Design review of an antibody Fv against a Staphylococcaceae globin

The target is a globin from Staphylococcaceae: MTSPYEAIGQEKLYAVIDRFYDYVKADDRINHLFPAELNETARKQKQFLTQFLGGPSLYTEEHGHPMLRMRHLPFQITPAARDAWLENMHRALDDFEIDEPVKNYIFERLSLTATHMVNTE

The starting Fv, numbered sequentially along each chain, is: VH: EVQLVQSGAEVKKPGESLKISCKGSGYTNDYFLVGWVRQMPGKGLEWMGIIFFSWLSTRYSPSFQGQVTISADKSITTAYLQWSSLKASDTAMYYCARRPLISSDVSKFLWGQGTLVTVSS VL: DIVMTQTPLSSPVTLGQPASISCRSSQSLVDEYEPTLLSWLQQRPGQPPRLLIYEVSKRDSGVPDRFSGSGAGTDFTLKISRVEAEDVGVYYCMQSYEYPHTFGGGTKVEIK

Computed backbone of the complex, before any changes:
Amino acid sequence: MTSPYEAIGQEKLYAVIDRFYDYVKADDRINHLFPAELNETARKQKQFLTQFLGGPSLYTEEHGHPMLRMRHLPFQITPAARDAWLENMHRALDDFEIDEPVKNYIFERLSLTATHMVNTE
Amino acid sequence: EVQLVQSGAEVKKPGESLKISCKGSGYTNDYFLVGWVRQMPGKGLEWMGIIFFSWLSTRYSPSFQGQVTISADKSITTAYLQWSSLKASDTAMYYCARRPLISSDVSKFLWGQGTLVTVSS
Amino acid sequence: DIVMTQTPLSSPVTLGQPASISCRSSQSLVDEYEPTLLSWLQQRPGQPPRLLIYEVSKRDSGVPDRFSGSGAGTDFTLKISRVEAEDVGVYYCMQSYEYPHTFGGGTKVEIK
């Protein structure tokens, strides 16, 4: 069985993530939740999304169990921040040629995960 | 409030074409999917396929692949289910169901009222 | 495809008494990063399906608290603590964990 990671491929996934952070940096709705320099943030996101989509356990091997909800507790993650995050990710995915079933699957899963990170009214 | 209104009941003969609709209202964005569900007389529910509205991409359940066409018109927030050549076995109630992807309600399907399709010689 | 198996097929119940409906999936619906996408729907006679329970145990808005869902992995249960006349209908479990999404075969609840 082909995982979503195998279907999109590492090169394209990393390009999507780099493009995503270009959009985030420019988006005042959400950029305050991130450090001014996004290199390390993007590196961690590449590791996490690789693992999230069925690739190697790169995030867990370096950082331990993701524990996403616990790791987001120090930040005010509002519905507006979730919306901005997902809109920017949708835009980044749309910038690249990805098989439509794979692209839809990735976004649908991220939609569910991002919604569960909301911790502020 | 979000609502789904389906087109009216249809009485057709075998071999005729048909396109039924599911019009949504009250949406604030295009980030959702719409699915079609068949209920044959006296039987249970079965998913036929879905369309991802923002990218207009479709995914069919295996038994319905090649049997129907799912499409949408974003300008009027309407999804469609279409047959090129109806069979008597297509007699059923057809429901549309919507799930948002950028929303607090990402796990929830909202259901249309149904469209009864009767195919008889 | 994930097969969803419901039992019983029919549940005749005395008014005011509890009802319990079981749903079993052919594979685990657990994902490390996502909620378990198991829903319960009610279909009253002549009406479209109505969402009752999502994410295993969360009641949709306007659903009375006599409806409750529970379970994990492959085994899920819908309970009605005190059946009322308006609860007559067919109840379906549904997984939306993977494509194609699939329903259980349905359980008819009726007053005896």
């Amino acid at each position: 069985m082909t995982s979503p990671y195998e279907a999109i491929g590492q090169e394209k996934l990393y390009a999507v993530i780099d493009r995503f952070y270009d959009y985030v940096k420019a988006d005042d709705r959400i950029n305050h939740l991130f450090p001014a320099e996004l290199n390390e943030t993007a590196r961690k996101q590449k590791q996490f999304l690789t693992q999230f989509l069925g690739g190697p356990s790169l995030y867990t091997e370096e950082h331990g169990h993701p524990m996403l909800r616990m790791r987001h507790l120090p930040f005010q993650i509002t519905p507006a921040a979730r919306d901005a995050w997902l809109e920017n990710m949708h835009r980044a995915l749309d910038d690249f040629e990805i098989d439509e079933p794979v692209k839809n699957y990735i976004f649908e899963r991220l939609s569910l995960t991002a919604t569960h990170m909301v911790n502020t009214e | 409030e979000v609502q789904l209104v389906q087109s009216g009941a249809e009485v057709k003969k075998p071999g005729e074409s048909l396109k039924i609709s599911c019009k949504g209202s009250g949406y604030t964005n295009d980030y959702f999917l719409v699915g079609w569900v068949r209920q044959m007389p006296g039987k249970g529910l079965e998913w036929m396929g879905i369309i991802f509205f923002s990218w207009l991409s479709t995914r069919y359940s295996p038994s319905f692949q090649g049997q129907v066409t799912i499409s949408a018109d974003k300008s009027i927030t309407t999804a469609y289910l279409q047959w090129s050549s109806l069979k008597a076995s297509d007699t059923a109630m057809y429901y549309c169901a919507r799930r948002p992807l950028i929303s607090s309600d990402v796990s929830k399907f909202l259901w249309g009222q149904g469209t009864l399709v009767t195919v008889s010689s | 495809d994930i097969v969803m198996t419901q039992t019983p097929l029919s549940s005749p119940v005395t008014l005011g008494q509890p009802a319990s409906i079981s749903c079993r999936s052919s594979q685990s619906l657990v994902d490390e990063y996502e909620p378990t996408l198991l829903s319960w729907l009610q279909q009253r006679p002549g009406q479209p399906p109505r969402l009752l329970i999502y994410e295993v145990s969360k009641r949709d808005s306007g659903v009375p608290d006599r409806f409750s869902g529970s379970g994990a992995g492959t085994d899920f249960t819908l309970k009605i603590s005190r059946v009322e006349a308006e609860d007559v209908g067919v109840y379906y479990c549904m997984q939306s964990y993977e494509y194609p999404h699939t329903f259980g075969g349905g359980t008819k609840v009726e007053i005896k």

Nothing here is measured at the bench; all structures and outcomes are computed predictions.

Trial 1 mutates H:serine 104 to aspartate and H:valine 106 to lysine (H: and L: mark the binder's heavy and light chains; target residues have no prefix). The pair is predicted to destabilize binding. In the starting design, H:Ser104 grazes Arg82 and Thr115, while H:Val106, also in CDR-H3, rests against Leu112 and Thr115. The variant cannot be placed reliably on the target. A charged lysine may suit the leucine surface poorly, but the two effects are not separated.

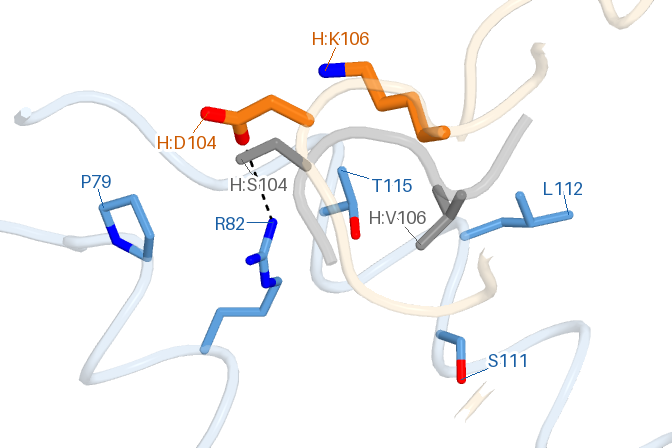
H:serine 104 to aspartate and H:valine 106 to lysine, with old side chains gray, new ones orange, and target residues including Arg82, Leu112 and Thr115 blue. Throughout, dashed lines are the polar contacts of just the one model drawn; the text follows the consensus of the predictions, so the two can differ.

Trial 2 mutates H:leucine 101 to tryptophan and H:serine 107 to leucine. Modelled binding deteriorates. In CDR-H3, H:Leu101 fits against Phe107, Glu108 and Ser111, with a backbone hydrogen bond to Ser111, and H:Ser107 just reaches Leu112. No dependable complex emerges, perhaps because the added bulk crowds this helix.

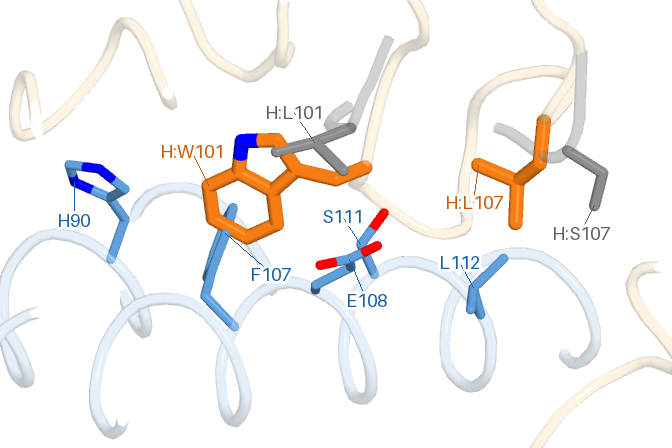
H:leucine 101 to tryptophan and H:serine 107 to leucine, overlaid on the earlier pose near Phe107, Glu108, Ser111 and Leu112.

Trial 3 mutates H:valine 106 to tyrosine and L:leucine 37 to tyrosine. Predicted affinity goes down. Both original side chains meet Leu112, one from CDR-H3 and one from CDR-L1. The variant's placement is uncertain, and two aromatic rings may be more than that space can hold.

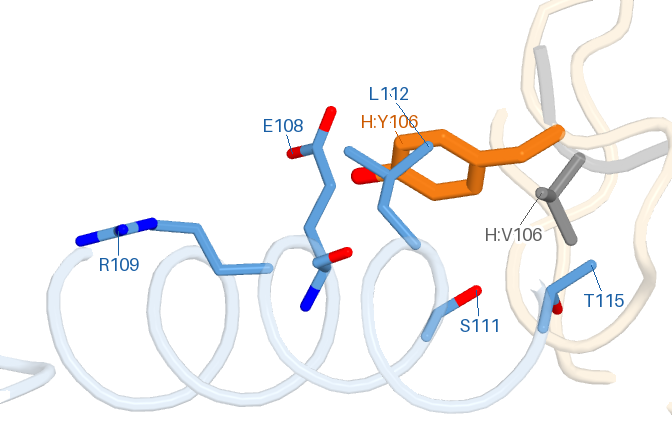
H:valine 106 to tyrosine, overlaid on the earlier pose near Ser111, Leu112 and Thr115.

Trial 4 mutates L:tyrosine 33 to phenylalanine and L:lysine 58 to asparagine. The variant is expected to bind more weakly than the working design, still the starting Fv. L:Tyr33 in CDR-L1 lies against Phe48, Phe52 and Pro66 and hydrogen bonds to Gln51, whereas L:Lys58 in CDR-L2 has no consistent contact. Loss of the tyrosine hydroxyl is a plausible cause, though there is no trustworthy pose or single mutant to confirm it.

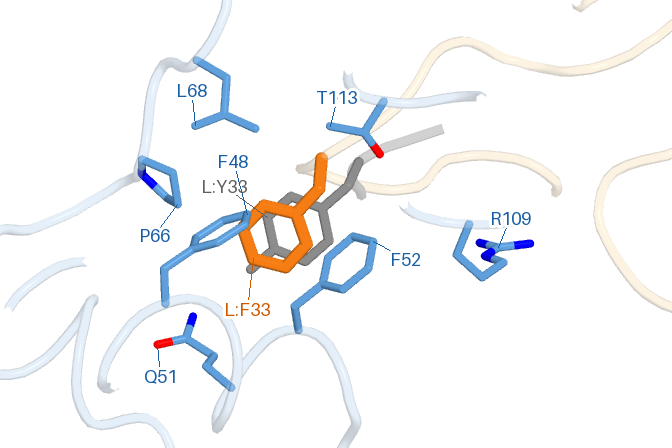
L:tyrosine 33 to phenylalanine, with Phe48, Gln51, Phe52 and Pro66.

Trial 5 mutates H:tyrosine 31 to arginine and H:serine 104 to aspartate. The modelled complex is likely tighter than with the working design. H:Tyr31 in CDR-H1 leans on Glu87 and His90; arginine keeps the His90 contact and forms a salt bridge with Glu87. H:Asp104 turns a glancing contact with Arg82 into another salt bridge. Matching these charges appears to outweigh the loss of hydrogen bonds from H:Trp55 to His90 and from L:Tyr33 to Gln51, although neither mutation can be credited alone. Both enter the working design.

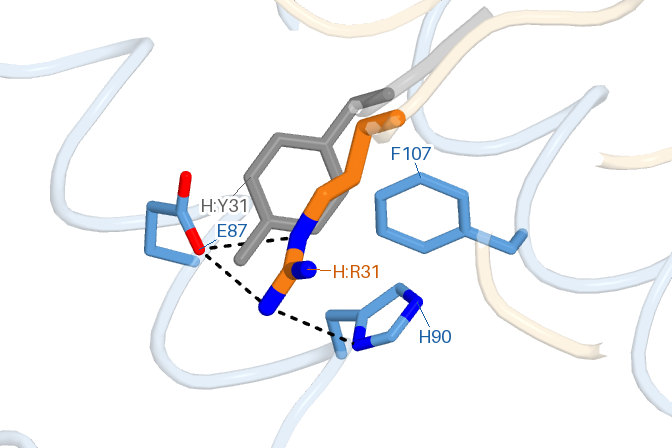
H:tyrosine 31 to arginine, with Glu87, His90 and Phe107.

Trial 6 mutates H:valine 106 to alanine. The change is computed to destabilize binding. Valine sits against Leu112 and Thr115, while alanine only brushes them and Ser111. The shorter side chain probably gives up useful nonpolar contact in this setting, and valine stays.

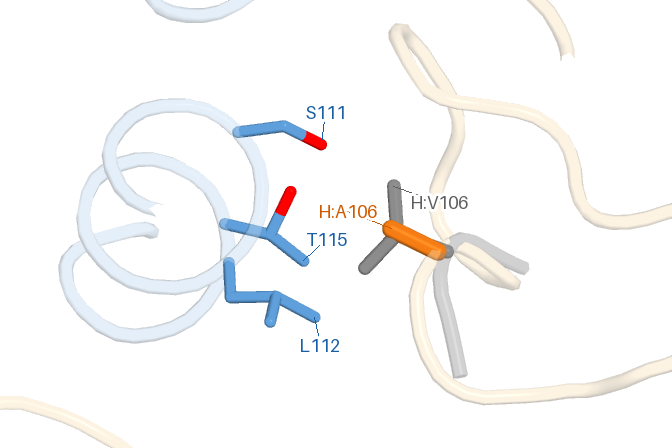
H:valine 106 to alanine, with Ser111, Leu112 and Thr115.

Trial 7 mutates H:valine 106 to tyrosine. Predicted binding deteriorates sharply. Valine's fit against Leu112 and Thr115 gives way to a complex with no reliable arrangement. Tyrosine is the only change here, which supports the inference that this position has little room for a large side chain.

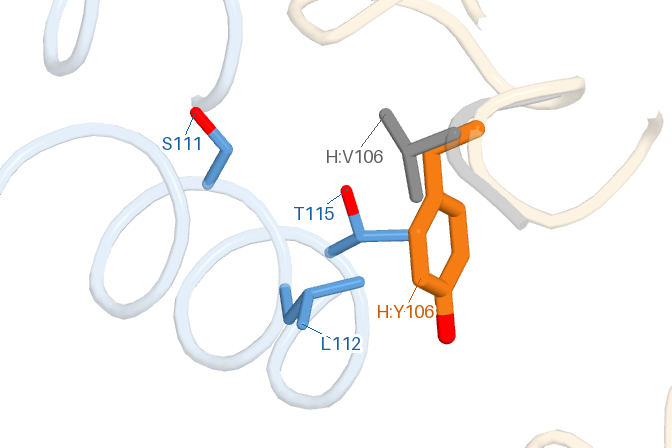
H:valine 106 to tyrosine, with Ser111, Leu112 and Thr115.

Trial 8 mutates L:tyrosine 97 to lysine. Predicted affinity goes up. Neither residue at this CDR-L3 position makes lasting contact with the target, and elsewhere H:Arg99 loses its salt bridge with Glu108, so the contacts do not explain the gain. L:Lys97 joins the working design.

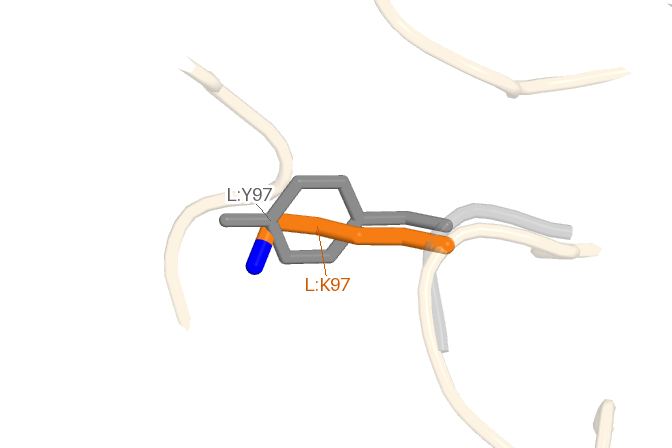
L:tyrosine 97 to lysine, with no target residue near enough to draw.

Trial 9 mutates H:phenylalanine 32 to tyrosine and H:valine 106 to alanine. The variant is predicted to be a weaker binder than the working design. Neither aromatic residue at H:32 in CDR-H1 steadily engages the target, and H:Ala106 again only skims Ser111, Leu112 and Thr115. H:Phe52 also loses its contact with Glu108, and L:Glu32 its hydrogen bond to His65. Given trial 6, alanine probably contributes to the decline.

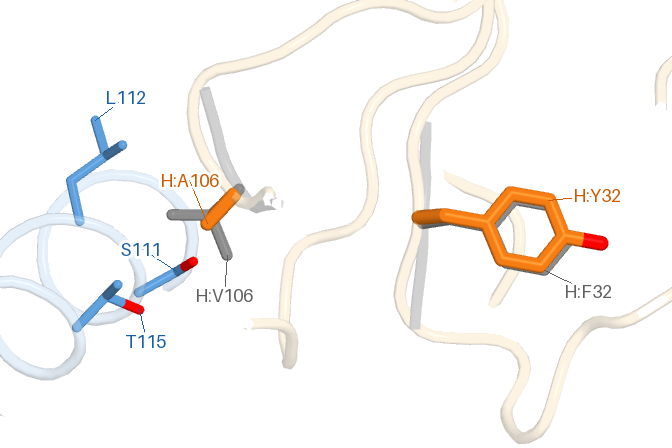
H:phenylalanine 32 to tyrosine and H:valine 106 to alanine, with Ser111, Leu112 and Thr115.

Trial 10 mutates H:arginine 31 to leucine and H:phenylalanine 52 to leucine. The computed complex is likely looser than with the working design. H:Leu31 touches His90 and Phe107 but cannot make arginine's salt bridge to Glu87 or its hydrogen bond to His90. In CDR-H2, H:Phe52 spans Asn104, Phe107 and Glu108, whereas leucine reaches only Asn104. H:Ile102 also loses Phe107. A new hydrogen bond from H:Ser57 to Glu100 and a salt bridge from H:Arg59 to Glu108 apparently do not compensate.

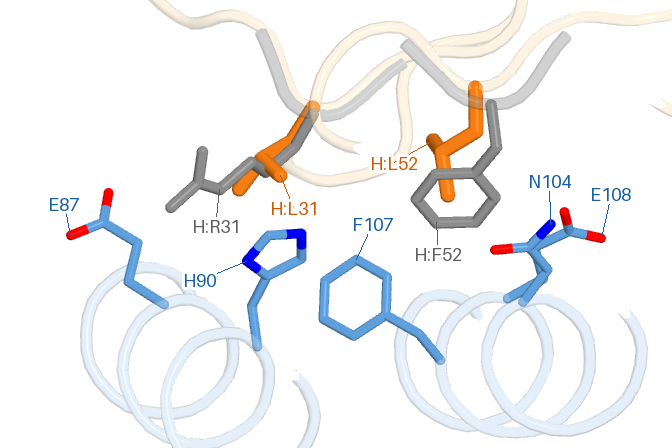
H:arginine 31 to leucine and H:phenylalanine 52 to leucine, with Glu87, His90, Asn104, Phe107 and Glu108.

Trial 11 mutates H:valine 106 to alanine alone, now with L:Lys97 present. The prediction is a strong destabilization of binding. Close contact with Leu112 and Thr115 again becomes marginal, although L:Glu32 gains contact with His65 and L:Tyr33 with Pro66. The contacts do not show why the penalty exceeds that of trial 6. The working design is unchanged.

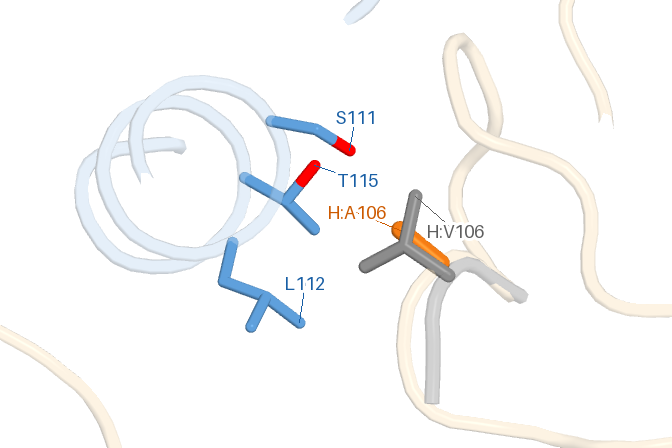
H:valine 106 to alanine, beside Ser111, Leu112 and Thr115.

Trial 12 mutates H:leucine 33 to tyrosine and H:serine 57 to glycine. Modelled binding deteriorates greatly. H:Leu33 in CDR-H1 rests on Glu108, and H:Ser57 in CDR-H2 touches Glu100 and hydrogen bonds to Asn104. The variant has no well-defined placement. Tyrosine may crowd the interface, while glycine removes a hydroxyl and may loosen the loop; either could be responsible.

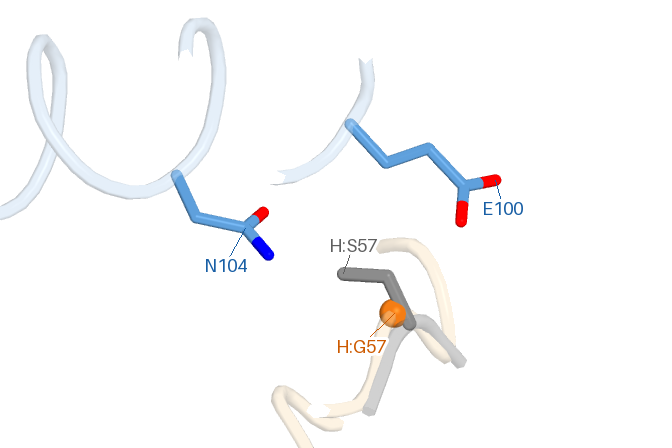
H:serine 57 to glycine, overlaid on the earlier pose near Glu100 and Asn104.

Trial 13 mutates H:tryptophan 55 to histidine and H:aspartate 104 to phenylalanine. Predicted affinity falls steeply. H:Trp55 in CDR-H2 covers His90, Leu93, Asp94, Lys103, Asn104 and Phe107, with a hydrogen bond to Asp94, and H:Asp104 pairs with Arg82. Histidine offers much less surface, and phenylalanine cannot form a salt bridge. Both losses could matter, but the variant yields no credible pose to inspect.

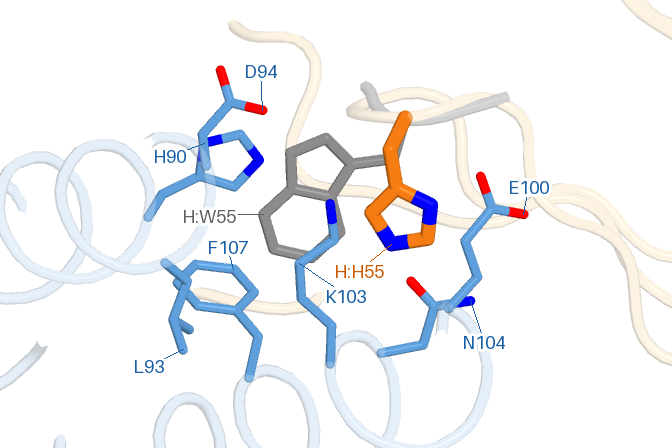
H:tryptophan 55 to histidine, overlaid on the earlier pose among His90, Leu93, Asp94, Lys103, Asn104 and Phe107.

Trial 14 mutates H:valine 106 to alanine and L:glutamate 34 to isoleucine. The variant is predicted to be a much stronger binder than the working design. In CDR-L1, L:Ile34 gives up glutamate's salt bridge to Arg109 but still lies against Arg109 and Leu112. H:Ala106 leaves Leu112 and holds Thr115. New hydrogen bonds join H:Ser57 to Glu100 and the H:Ser103 backbone to Thr115, and L:Tyr33 reaches Met67. Meanwhile, H:Arg31 loses its hydrogen bond to His90, and H:Leu101 its contact with Glu108.

This variant differs from that of trial 11 only by the isoleucine, so that mutation accounts for the reversal. A nonpolar side chain probably suits Leu112 and the aliphatic stem of Arg109 better than a carboxylate does. Whether alanine now helps or is merely tolerated is unknown, since L:Ile34 is never paired with H:Val106. Both mutations are kept.

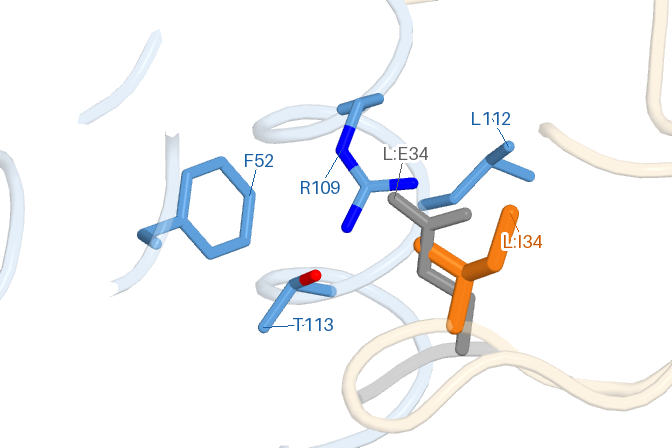
L:glutamate 34 to isoleucine, with Phe52, Arg109, Leu112 and Thr113.

The trial 14 design is the best overall, with a confidently modelled interface and predicted binding far better than at the start. It carries H:Arg31, H:Asp104, H:Ala106, L:Ile34 and L:Lys97.

Its sequence is: VH: EVQLVQSGAEVKKPGESLKISCKGSGYTNDRFLVGWVRQMPGKGLEWMGIIFFSWLSTRYSPSFQGQVTISADKSITTAYLQWSSLKASDTAMYYCARRPLISDDASKFLWGQGTLVTVSS VL: DIVMTQTPLSSPVTLGQPASISCRSSQSLVDEYIPTLLSWLQQRPGQPPRLLIYEVSKRDSGVPDRFSGSGAGTDFTLKISRVEAEDVGVYYCMQSKEYPHTFGGGTKVEIK

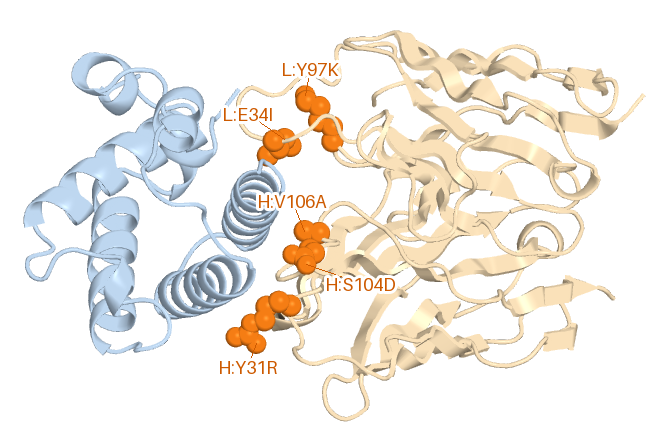
The whole final complex, with the target pale blue, the binder pale orange and side chains that differ from the start as orange spheres.

The predictions favor a binder that covers this globin's helices with aromatic and aliphatic side chains. In the heavy chain, H:Trp55 supplies a broad ring and a hydrogen bond to Asp94, and H:Phe52, H:Leu101 and H:Ile102 join it around Phe107. In the light chain, L:Tyr33 offers a ring to Phe48, Phe52, Pro66 and Met67 and a hydrogen bond to Gln51, while nonpolar L:Ile34 and L:Leu37 cover Leu112.

Among polar positions, the predictions favor an acid at H:104 facing Arg82, and the best design retains L:Asp31 opposite Arg109 and a small hydrogen-bonding residue at H:57 for Glu100 and Asn104. Arginine is preferred at H:31, though its clear contact in the final complex is with His90 rather than Glu87. Lysine is favored at L:97 for reasons the contacts leave open.

The predictions argue for keeping H:106 small, with alanine favored only alongside L:Ile34, and for avoiding tyrosine there. On the weaker evidence of paired mutations, they also discourage lysine at H:106, added bulk at H:33, H:101, H:107 or L:37, and trimming H:Phe52, H:Trp55, H:Ser57 or L:Tyr33.